Interviewer: The target is a serine protease from Pseudomonas, and the binder is a 72-residue miniprotein.
Target sequence: MGSAVQWNEDFAVTVKHIPYLSGAVFKGKADVQFFRHKASSVPAWRGYTPGEELTSVGFNSLYMSVKGTGLALPAMVRLDVKEGNVLYGTHNGALAKGMSGGPVFSADGKVVGINVAFLTRDDVSRLKRQDLLDQPRVSIFLPYAEINREWSRYQASITPTVPPTTKLASR
Starting binder sequence: MKRYRLKIYRRGKNVFLDLYSEDGTLLMIHPIPRDSSARRKVRRAARSLKKAFKESGDEVEVIDEMDSDYSQ

In silico complex, binder last:
Amino acid sequence: MGSAVQWNEDFAVTVKHIPYLSGAVFKGKADVQFFRHKASSVPAWRGYTPGEELTSVGFNSLYMSVKGTGLALPAMVRLDVKEGNVLYGTHNGALAKGMSGGPVFSADGKVVGINVAFLTRDDVSRLKRQDLLDQPRVSIFLPYAEINREWSRYQASITPTVPPTTKLASR
Amino acid sequence: MKRYRLKIYRRGKNVFLDLYSEDGTLLMIHPIPRDSSARRKVRRAARSLKKAFKESGDEVEVIDEMDSDYSQ
């Protein structure tokens, strides 16, 4: 259960743990996947700034909408060493199960990332992020910069490689 | 006050709820499995979204095309 956001005119982006979404063309190292979805109207994307107001929109597992506003936190977290150097952003706005993959909006209406999950206090302790223990809520999103990096990796994966040039052909 | 649109339609194995801003930008895509419970889930989601946005001073127009392909 989750949402997606239009990435460009031909593709949308979401978290990769949505089990019923067919047509994924690329699953990233981060919790992200791209699938074909045509739209002529694409939201503007930008990077986020710590301290700015962020609003999340989506549905919980009971198909009730959730709209939560909070602040981008300065902390970034690594969720899984298998993802390499991927860093997720944090915010203190409301997030429910089922909102995964949905948009995180800036106050100027641009999308700064997609929601992934929220951290329990046990999660915060396991990540050794004492700086997050004073927040009433810690929600995690994949920021635009990381989504764009995964998009670039997808584009590279579908670009034909030139076969190695042998020096013998020129000789 | 801003006026949003929620477009509901079937495509492939999914029913989609697509949320548009007043200027026509596609802000959020919500796929639901296309099964016998989809109509009930769509109705619940649409009502809840409309209520939540109205509480923020915004309007949501629901454009339900879920049955359009079926009537063809």
């Amino acid at each position: 259960m989750g949402s997606a956001v239009q990435w460009n005119e031909d593709f949308a982006v979401t978290v990769k743990h949505i089990p019923y979404l067919s047509g994924a063309v690329f699953k990233g190292k981060a919790d992200v996947q791209f699938f074909r979805h045509k739209a002529s109207s694409v939201p503007a994307w930008r990077g986020y700034t710590p301290g700015e107001e962020l609003t999340s929109v989506g549905f919980n597992s009971l198909y009730m909408s959730v709209k939560g506003t909070g602040l981008a936190l300065p902390a970034m977290v690594r969720l899984d060493v298998k993802e390499g150097n991927v860093l997720y952003g944090t915010h203190n706005g409301a997030l429910a199960k089922g909102m995964s993959g949905g948009p995180v909006f800036s106050a100027d209406g641009k999308v700064v990332g997609i929601n992934v999950a929220f951290l329990t206090r046990d999660d915060v302790s396991r990540l050794k992020r004492q700086d997050l223990l004073d927040q009433p809520r810690v929600s995690i999103f994949l920021p635009y910069a990381e989504i764009n990096r995964e998009w670039s990796r997808y584009q590279a994966s579908i670009t034909p490689t030139v076969p190695p040039t042998t020096k013998l052909a020129s000789r | 006050m801003k006026r949003y649109r929620l477009k509901i339609y079937r495509r492939g194995k999914n029913v989609f709820l697509d949320l548009y801003s007043e200027d026509g930008t596609l802000l959020m895509i919500h796929p639901i499995p296309r099964d016998s419970s989809a109509r009930r889930k769509v109705r619940r989601a649409a009502r809840s979204l409309k209520k939540a946005f109205k509480e923020s001073g915004d309007e949501v127009e629901v454009i339900d095309e879920m049955d359009s392909d079926y009537s063809q």
Nothing here is measured in a lab: the structures are predicted, and each effect is called from how a structure prediction model rates the interface.

Interviewer: The first variant makes two changes, L26Y and S48V. The binder's Leu26 sits in a loop, resting against the target's Ser41 and bonding to it through its backbone. Ser48, on the first helix, touches Met64 and Ser65 and hydrogen-bonds to the backbone of Ser65. Does the pair improve binding to the target?

Designer: No, it makes predicted binding far worse, so the starting design remains the working design. Neither new side chain is placed with any confidence, so there are no new contacts to read. One plausible factor is that valine cannot replace the hydrogen bond made by serine's side chain, but the pair doesn't show which change does the harm.

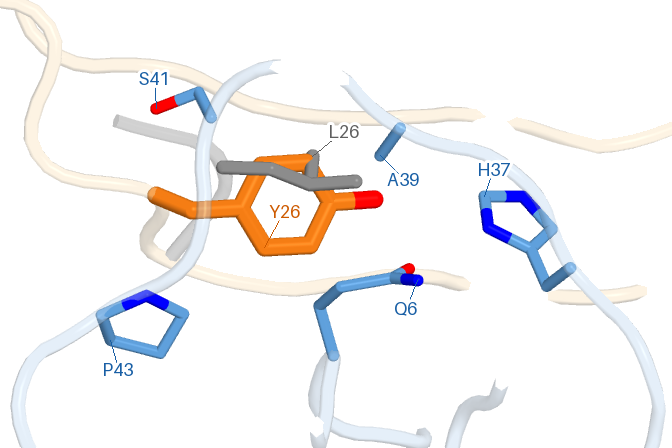
Close-up of L26Y, with the old side chain in gray, the new one in orange, and the target's Gln6, His37, Ala39, Ser41 and Pro43 in blue. Here and below, any dashes link polar atoms that lie close in one sampled model; only those that persist from model to model count as bonds in the text.

Interviewer: Next come K41H and S56D, both on the first helix. Lys41 lies against the target's Tyr63, and Ser56 hydrogen-bonds to the target's Lys67. Does this pair leave binding intact?

Designer: Yes, and it improves it, by the prediction. Both changes carry forward into the working design. His41 still lies against Tyr63 and now hydrogen-bonds to it, while Asp56 forms a salt bridge with Lys67. An acid facing a lysine is a natural charge match, though the binder's Asp58 gives up its own salt bridge to that lysine. The binder's Thr25 also gains a hydrogen bond to Ser41. The two changes come together, so neither can take the credit alone.

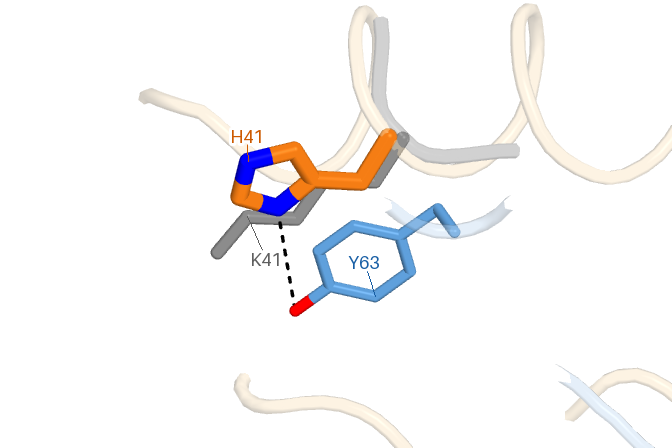
Close-up of K41H beside the target's Tyr63.

Interviewer: Now I29S with S48D. Ile29, on the binder's third strand, pairs backbone to backbone with the target's Ala4 and covers Ala4, Gln6 and His37. Ser48 still holds Met64 and Ser65. I'd like to know whether this pair tends to improve or spoil binding to the target.

Designer: It tends to spoil it, and the predicted loss is large. The working design stays as it was. Ser29 keeps the backbone pairing with Ala4 but loses the side-chain contacts, and Asp48 only grazes Met64 and Ser65. Several binder contacts with His37 also vanish. Serine is probably too small and polar to replace isoleucine's greasy cover, but Asp48 may share the blame.

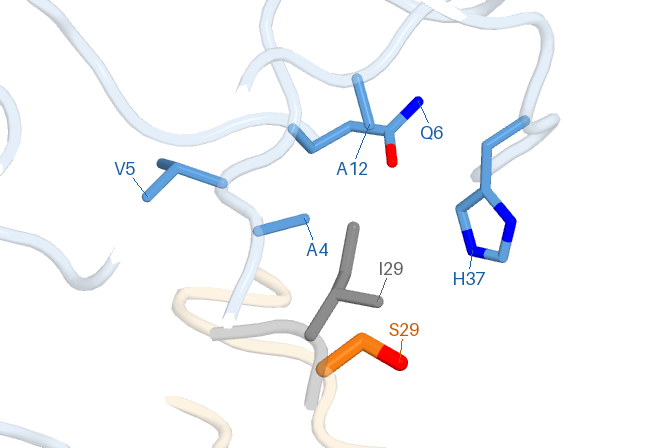
Close-up of I29S with the target's Ala4, Val5, Gln6, Ala12 and His37.

Interviewer: The next variant has N14V and L26N. Asn14, on the second strand, hydrogen-bonds to the backbone of the target's Tyr20. Leu26 now covers Gln6 and Ala39 and pairs through its backbone with Ser41. Do these changes make this binder a weaker binder of the target?

Designer: Yes, weaker, according to the prediction, and neither change is kept. Val14 has no steady contact with the target. Asn26 touches Ser41 but loses the backbone pairing and the cover over Gln6 and Ala39. Valine's side chain cannot hydrogen-bond as asparagine's did, which may be part of the cost; the share due to position 26 is unknown.

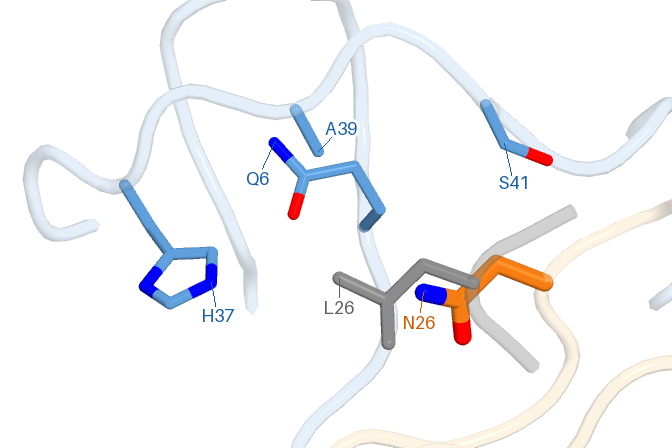
Close-up of L26N with the target's Gln6, His37, Ala39 and Ser41.

Interviewer: Two helix positions change next: A45V and F53L. Ala45 sits against the target's Phe59 and pairs through its backbone with Tyr63. Phe53 rests on Val57. Does this variant hold on to the target more tightly?

Designer: Seemingly not; its predicted grip stays similar, and the working design is unchanged. Val45 touches both Phe59 and Tyr63 but loses the backbone pairing, and Leu53 makes no steady contact. Elsewhere, His30 loses contacts with Gly2 and Ser3, while Arg11 and Lys13 gain some with Ser22 and Tyr20. These gains may offset the losses, though the contacts don't settle it.

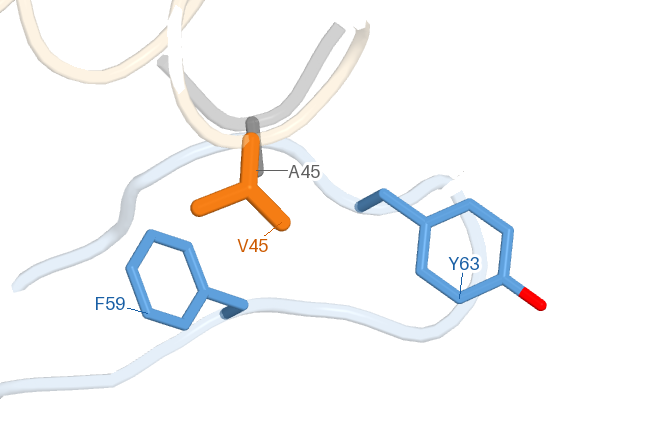
Close-up of A45V with the target's Phe59 and Tyr63.

Interviewer: Y9W and F16K both fall near the target's His37. Tyr9, on the first strand, hydrogen-bonds to it, and Phe16, on the second, lies against it. Does this pair improve binding to the target?

Designer: No, it is predicted to make binding far worse, and the working design stands. Trp9 has no steady contact. Lys16 does hydrogen-bond to His37, but the hydrogen bonds from Arg11 and Asp18 to that same histidine disappear. Swapping a greasy ring for a charged chain probably disturbs this cluster, although the loss of Tyr9 could matter just as much.

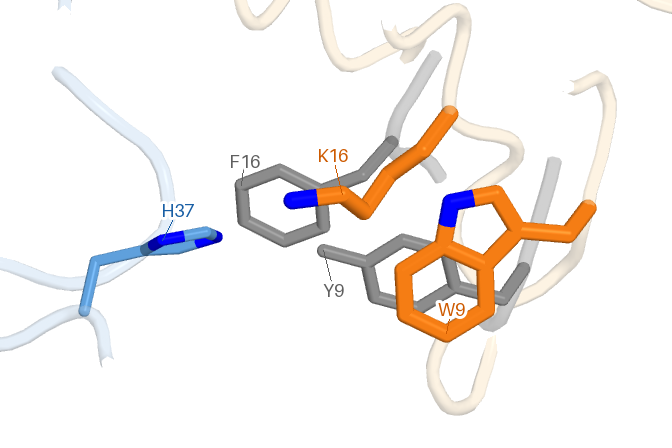
Close-up of F16K and Y9W around the target's His37.

Interviewer: L26D now comes with R44G. Leu26 has the contacts already described, with Gln6, Ala39 and Ser41. Arg44, on the helix, hydrogen-bonds to the backbone of the target's Leu62 and lies along Tyr63 and Met64. Does the pair leave binding intact?

Designer: Yes, essentially untouched in the prediction, though the working design keeps its original residues. Asp26 retains the backbone pairing with Ser41 but not the side-chain cover, and Gly44 only brushes Tyr63. Asn14 gains a hydrogen bond to Ser22, and Ile29 and Ala45 pick up touches on Val5 and Tyr63. Keeping the backbone pairing may help, but the contacts don't fully explain why so much can be lost at no cost.

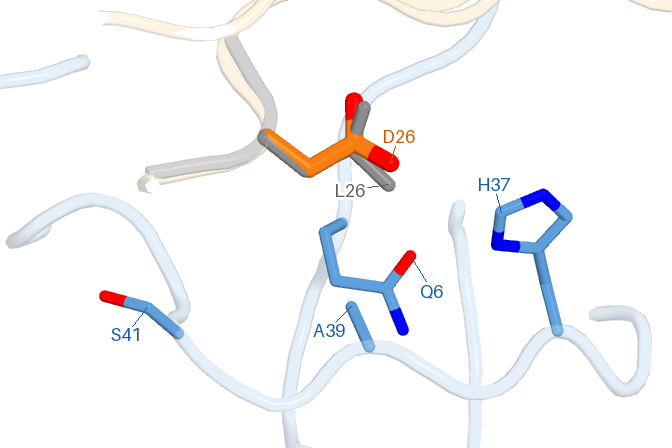
Close-up of L26D with the target's Gln6, His37, Ala39 and Ser41.

Interviewer: R44E tests position 44 alone, where arginine reaches Leu62, Tyr63 and Met64. Does this change tend to improve or spoil binding to the target?

Designer: It tends to spoil it: the prediction is worse, and arginine stays. Glu44 just skims Tyr63, and the hydrogen bond to the backbone of Leu62 is gone. With nothing else altered, the drop belongs to this change. The likely reason is that a shorter side chain of opposite charge cannot take over arginine's contacts.

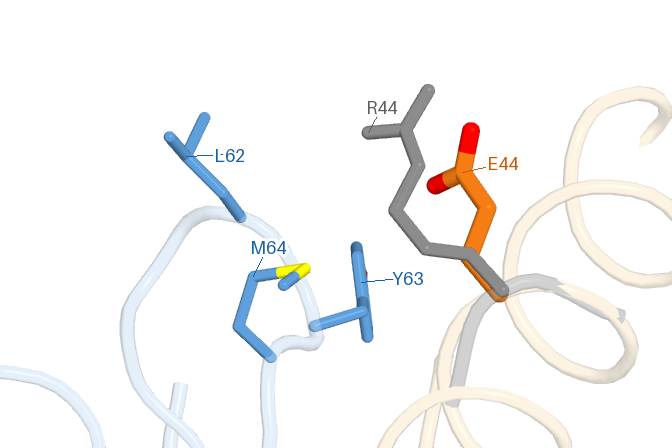
Close-up of R44E with the target's Leu62, Tyr63 and Met64.

Interviewer: F16Q is paired with G24S. Phe16 lies against the target's His37, and Gly24, in the loop, makes only slight contact with Ser41. Does this make the binder a weaker binder of the target?

Designer: Probably weaker, though the prediction is less sure here. The working design does not change. Gln16 hydrogen-bonds to His37, while Ser24 touches Ser41 no more than glycine did. Asp18 loses its hydrogen bond to His37, and His41 loses its own to Tyr63. Trading a greasy ring for a polar chain may be unhelpful beside His37, but the second change keeps that from being certain.

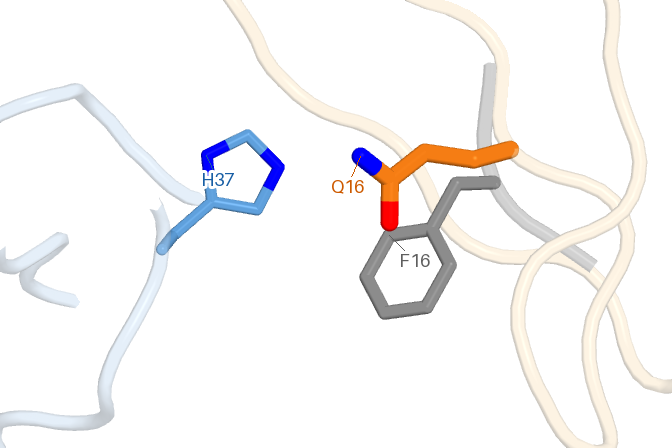
Close-up of F16Q with the target's His37.

Interviewer: D18E is a single change on the second strand, where Asp18 hydrogen-bonds to the target's His37. Does this variant hold on to the target more tightly?

Designer: Seemingly not; its predicted grip stays similar, and aspartate remains in the working design. Glu18 makes the same hydrogen bond to His37, and the only listed loss is Ile29's touch on Gln6. The two acids share a charge, which likely explains why one stands in for the other.

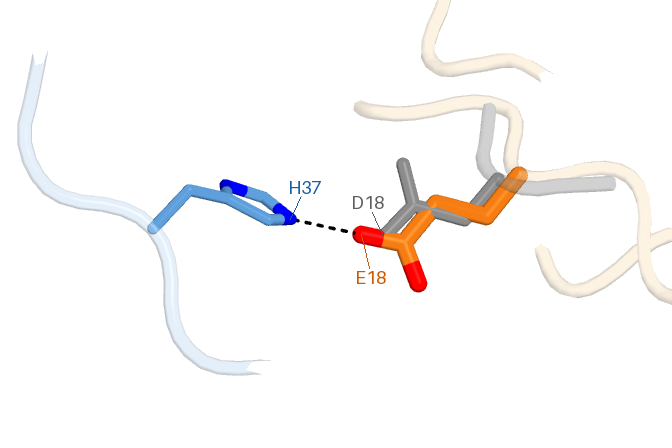
Close-up of D18E with the target's His37.

Interviewer: On the third strand, the next variant makes I29Y and I32L. Ile29 pairs with Ala4 and covers Ala4, Gln6 and His37, while Ile32 rests on Tyr63. Does this pair improve binding to the target?

Designer: No, it makes predicted binding far worse, and both isoleucines stay. Tyr29 keeps the backbone pairing and reaches Ala4, Ala12, Phe35 and His37, and Leu32 still rests on Tyr63. Yet Arg11, Phe16 and Asp18 all lose their contacts with His37. Tyrosine's bulk may push these neighbors away, though the pair leaves that unproven.

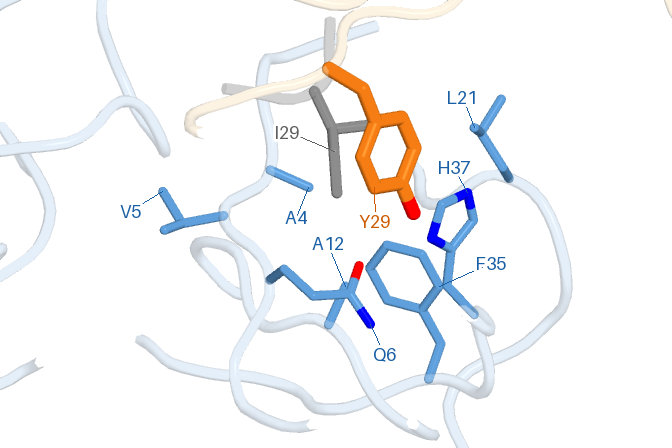
Close-up of I29Y with the target's Ala4, Val5, Gln6, Ala12, Leu21, Phe35 and His37.

Interviewer: F16L and M28Q come together. Phe16 covers His37. Met28, on the third strand, nestles among the target's Ser3, Val57, Gly58, Phe59 and Pro103. Does the pair leave binding intact?

Designer: Yes, the prediction is about level, so the working design carries on without them. Leu16 hardly meets His37. Gln28 trades much of methionine's greasy contact for hydrogen bonds to Ser3 and to the backbone of Val57, while still touching Pro103. Those polar contacts may repay what is lost, since glutamine is about as long as methionine.

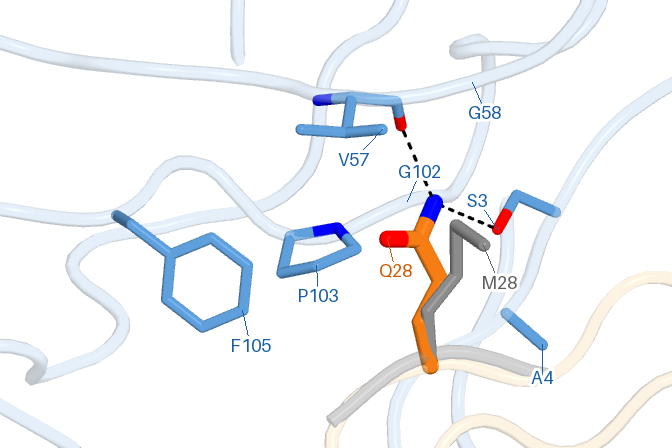
Close-up of M28Q with the target's Ser3, Ala4, Val57, Gly58, Gly102, Pro103 and Phe105.

Interviewer: L26Q joins R44N. Leu26 covers Gln6 and Ala39 and pairs with Ser41, and Arg44 holds Leu62, Tyr63 and Met64. Does this pair tend to improve or spoil binding to the target?

Designer: It tends to spoil it, with a large predicted drop, and the working design is kept. Gln26 makes only faint contact with its surroundings and loses the backbone pairing, Asn44 scarcely reaches Tyr63, and His41 loses its hydrogen bond to Tyr63. Asparagine is shorter than arginine and uncharged, so it probably cannot span the same ground. How the damage divides between the two positions is unknown.

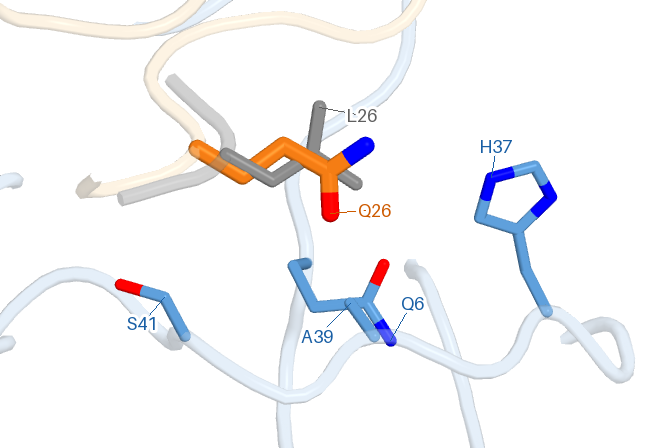
Close-up of L26Q with the target's Gln6, His37, Ala39 and Ser41.

Interviewer: D18N is combined with H30P. Asp18 hydrogen-bonds to His37. His30, on the third strand, hydrogen-bonds to Ser3 and to the backbone of Gly2, and lies against Gly2 and Phe59. Does this make the binder a weaker binder of the target?

Designer: Yes, much weaker in the prediction, and neither change is adopted. Both new side chains are placed too uncertainly to read contacts from. Proline's side chain cannot form the hydrogen bonds that histidine makes, which is one likely cost, but the part played by Asn18 can't be separated.

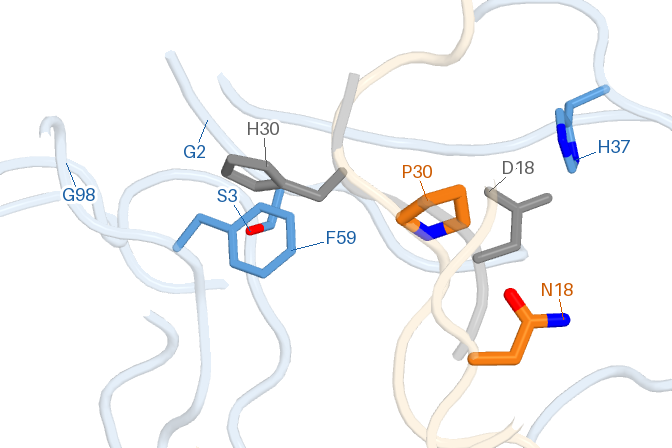
Close-up of H30P and D18N with the target's Gly2, Ser3, His37, Phe59 and Gly98.

Interviewer: A52L is a single change on the helix, where Ala52 makes only slight contact with the target's Ser65. Does this variant hold on to the target more tightly?

Designer: Seemingly yes: predicted binding is better, and leucine joins His41 and Asp56 in the working design. Leu52 rests against Ser65 and Lys67, and Ser48 gains further hydrogen bonds to Ser65. The larger side chain probably covers surface that alanine is too short to reach.

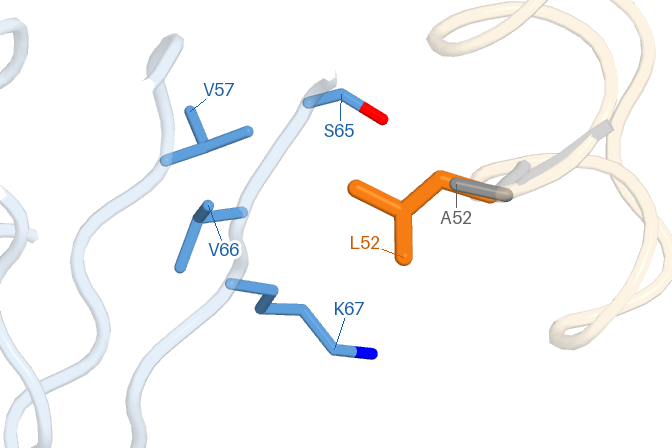
Close-up of A52L with the target's Val57, Ser65, Val66 and Lys67.

Interviewer: A45L enlarges another helix alanine, the one that touches Phe59 and pairs through its backbone with Tyr63. Does it improve binding to the target?

Designer: No, it makes predicted binding worse, so Ala45 stays. Leu45 touches Phe59 and Tyr63 but loses the backbone pairing, Ile32 comes off Tyr63, and Leu49 comes off Ser65. Leucine may simply be too large here. Valine at this position also loses the pairing, yet its variant stays level, so the missing pairing alone is a poor explanation.

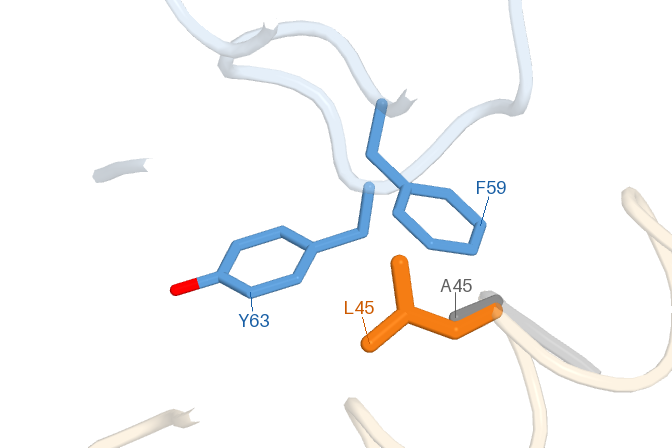
Close-up of A45L with the target's Phe59 and Tyr63.

Interviewer: K13Q changes a loop lysine that has no steady contact with the target. Does it leave binding intact?

Designer: Yes, essentially untouched in the prediction, and lysine stays in the working design. Gln13 has no steady contact either, so there is little at this spot for the change to affect.

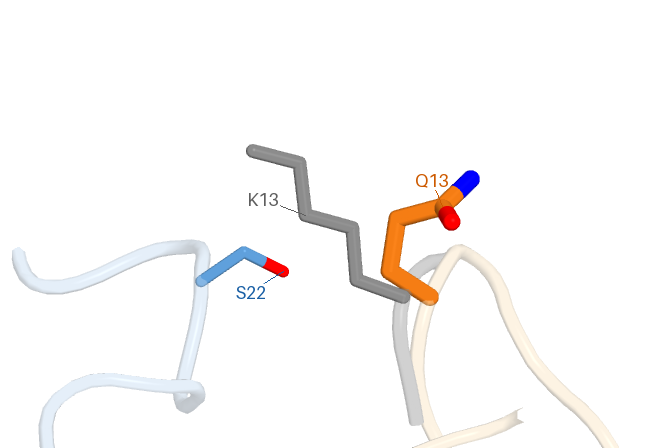
Close-up of K13Q near the target's Ser22.

Interviewer: Which design ends up as the overall best?

Designer: The one carrying K41H, S56D and A52L, which is predicted to bind far better than the start.
Final binder sequence: MKRYRLKIYRRGKNVFLDLYSEDGTLLMIHPIPRDSSARRHVRRAARSLKKLFKEDGDEVEVIDEMDSDYSQ

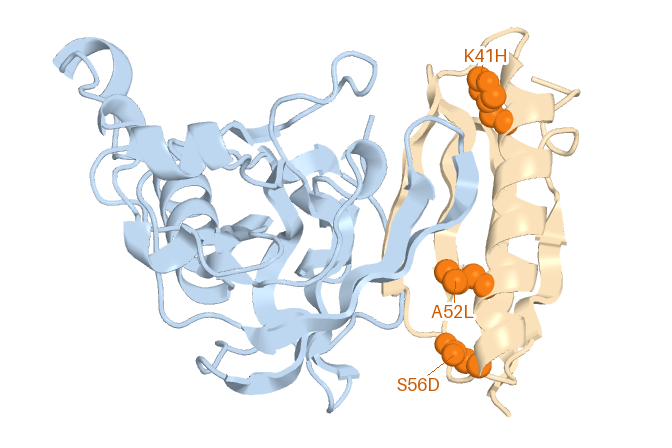
The whole final complex, with the target in pale blue, the binder in pale orange, and the side chains that differ from the start as orange spheres.

Interviewer: So what does this target want from a binder?

Designer: The predictions favor two main surfaces, the binder's third strand with the loop before it, and its first helix. On the strand, they favor isoleucine at 29, against Ala4, Gln6 and His37; serine and tyrosine there both appear in pairs that fall far. His30 serves Gly2 and Ser3, and proline is best avoided. Position 28 seems to accept either methionine or glutamine. Leucine is the safest choice at 26, although aspartate holds level in one pair.

On the helix, the clearest lessons come from single changes: leucine at 52 to cover Ser65 and Lys67, nothing as large as leucine at 45, and no glutamate in place of Arg44. Serine at 48 looks worth keeping for Ser65, since valine and aspartate both sit in poor pairs. Histidine at 41, beside Tyr63, and an acid at 56, facing Lys67, are favored together, with their separate shares unknown.

Around the target's His37, an acid at 18 suits, whether aspartate or glutamate. Position 16 seems to prefer a greasy side chain: lysine and glutamine appear in weaker pairs, leucine in a level one. Tyr9 and Asn14 also make hydrogen bonds worth preserving, though their changes were never tested alone. Position 13 looks free to vary, at least from lysine to glutamine.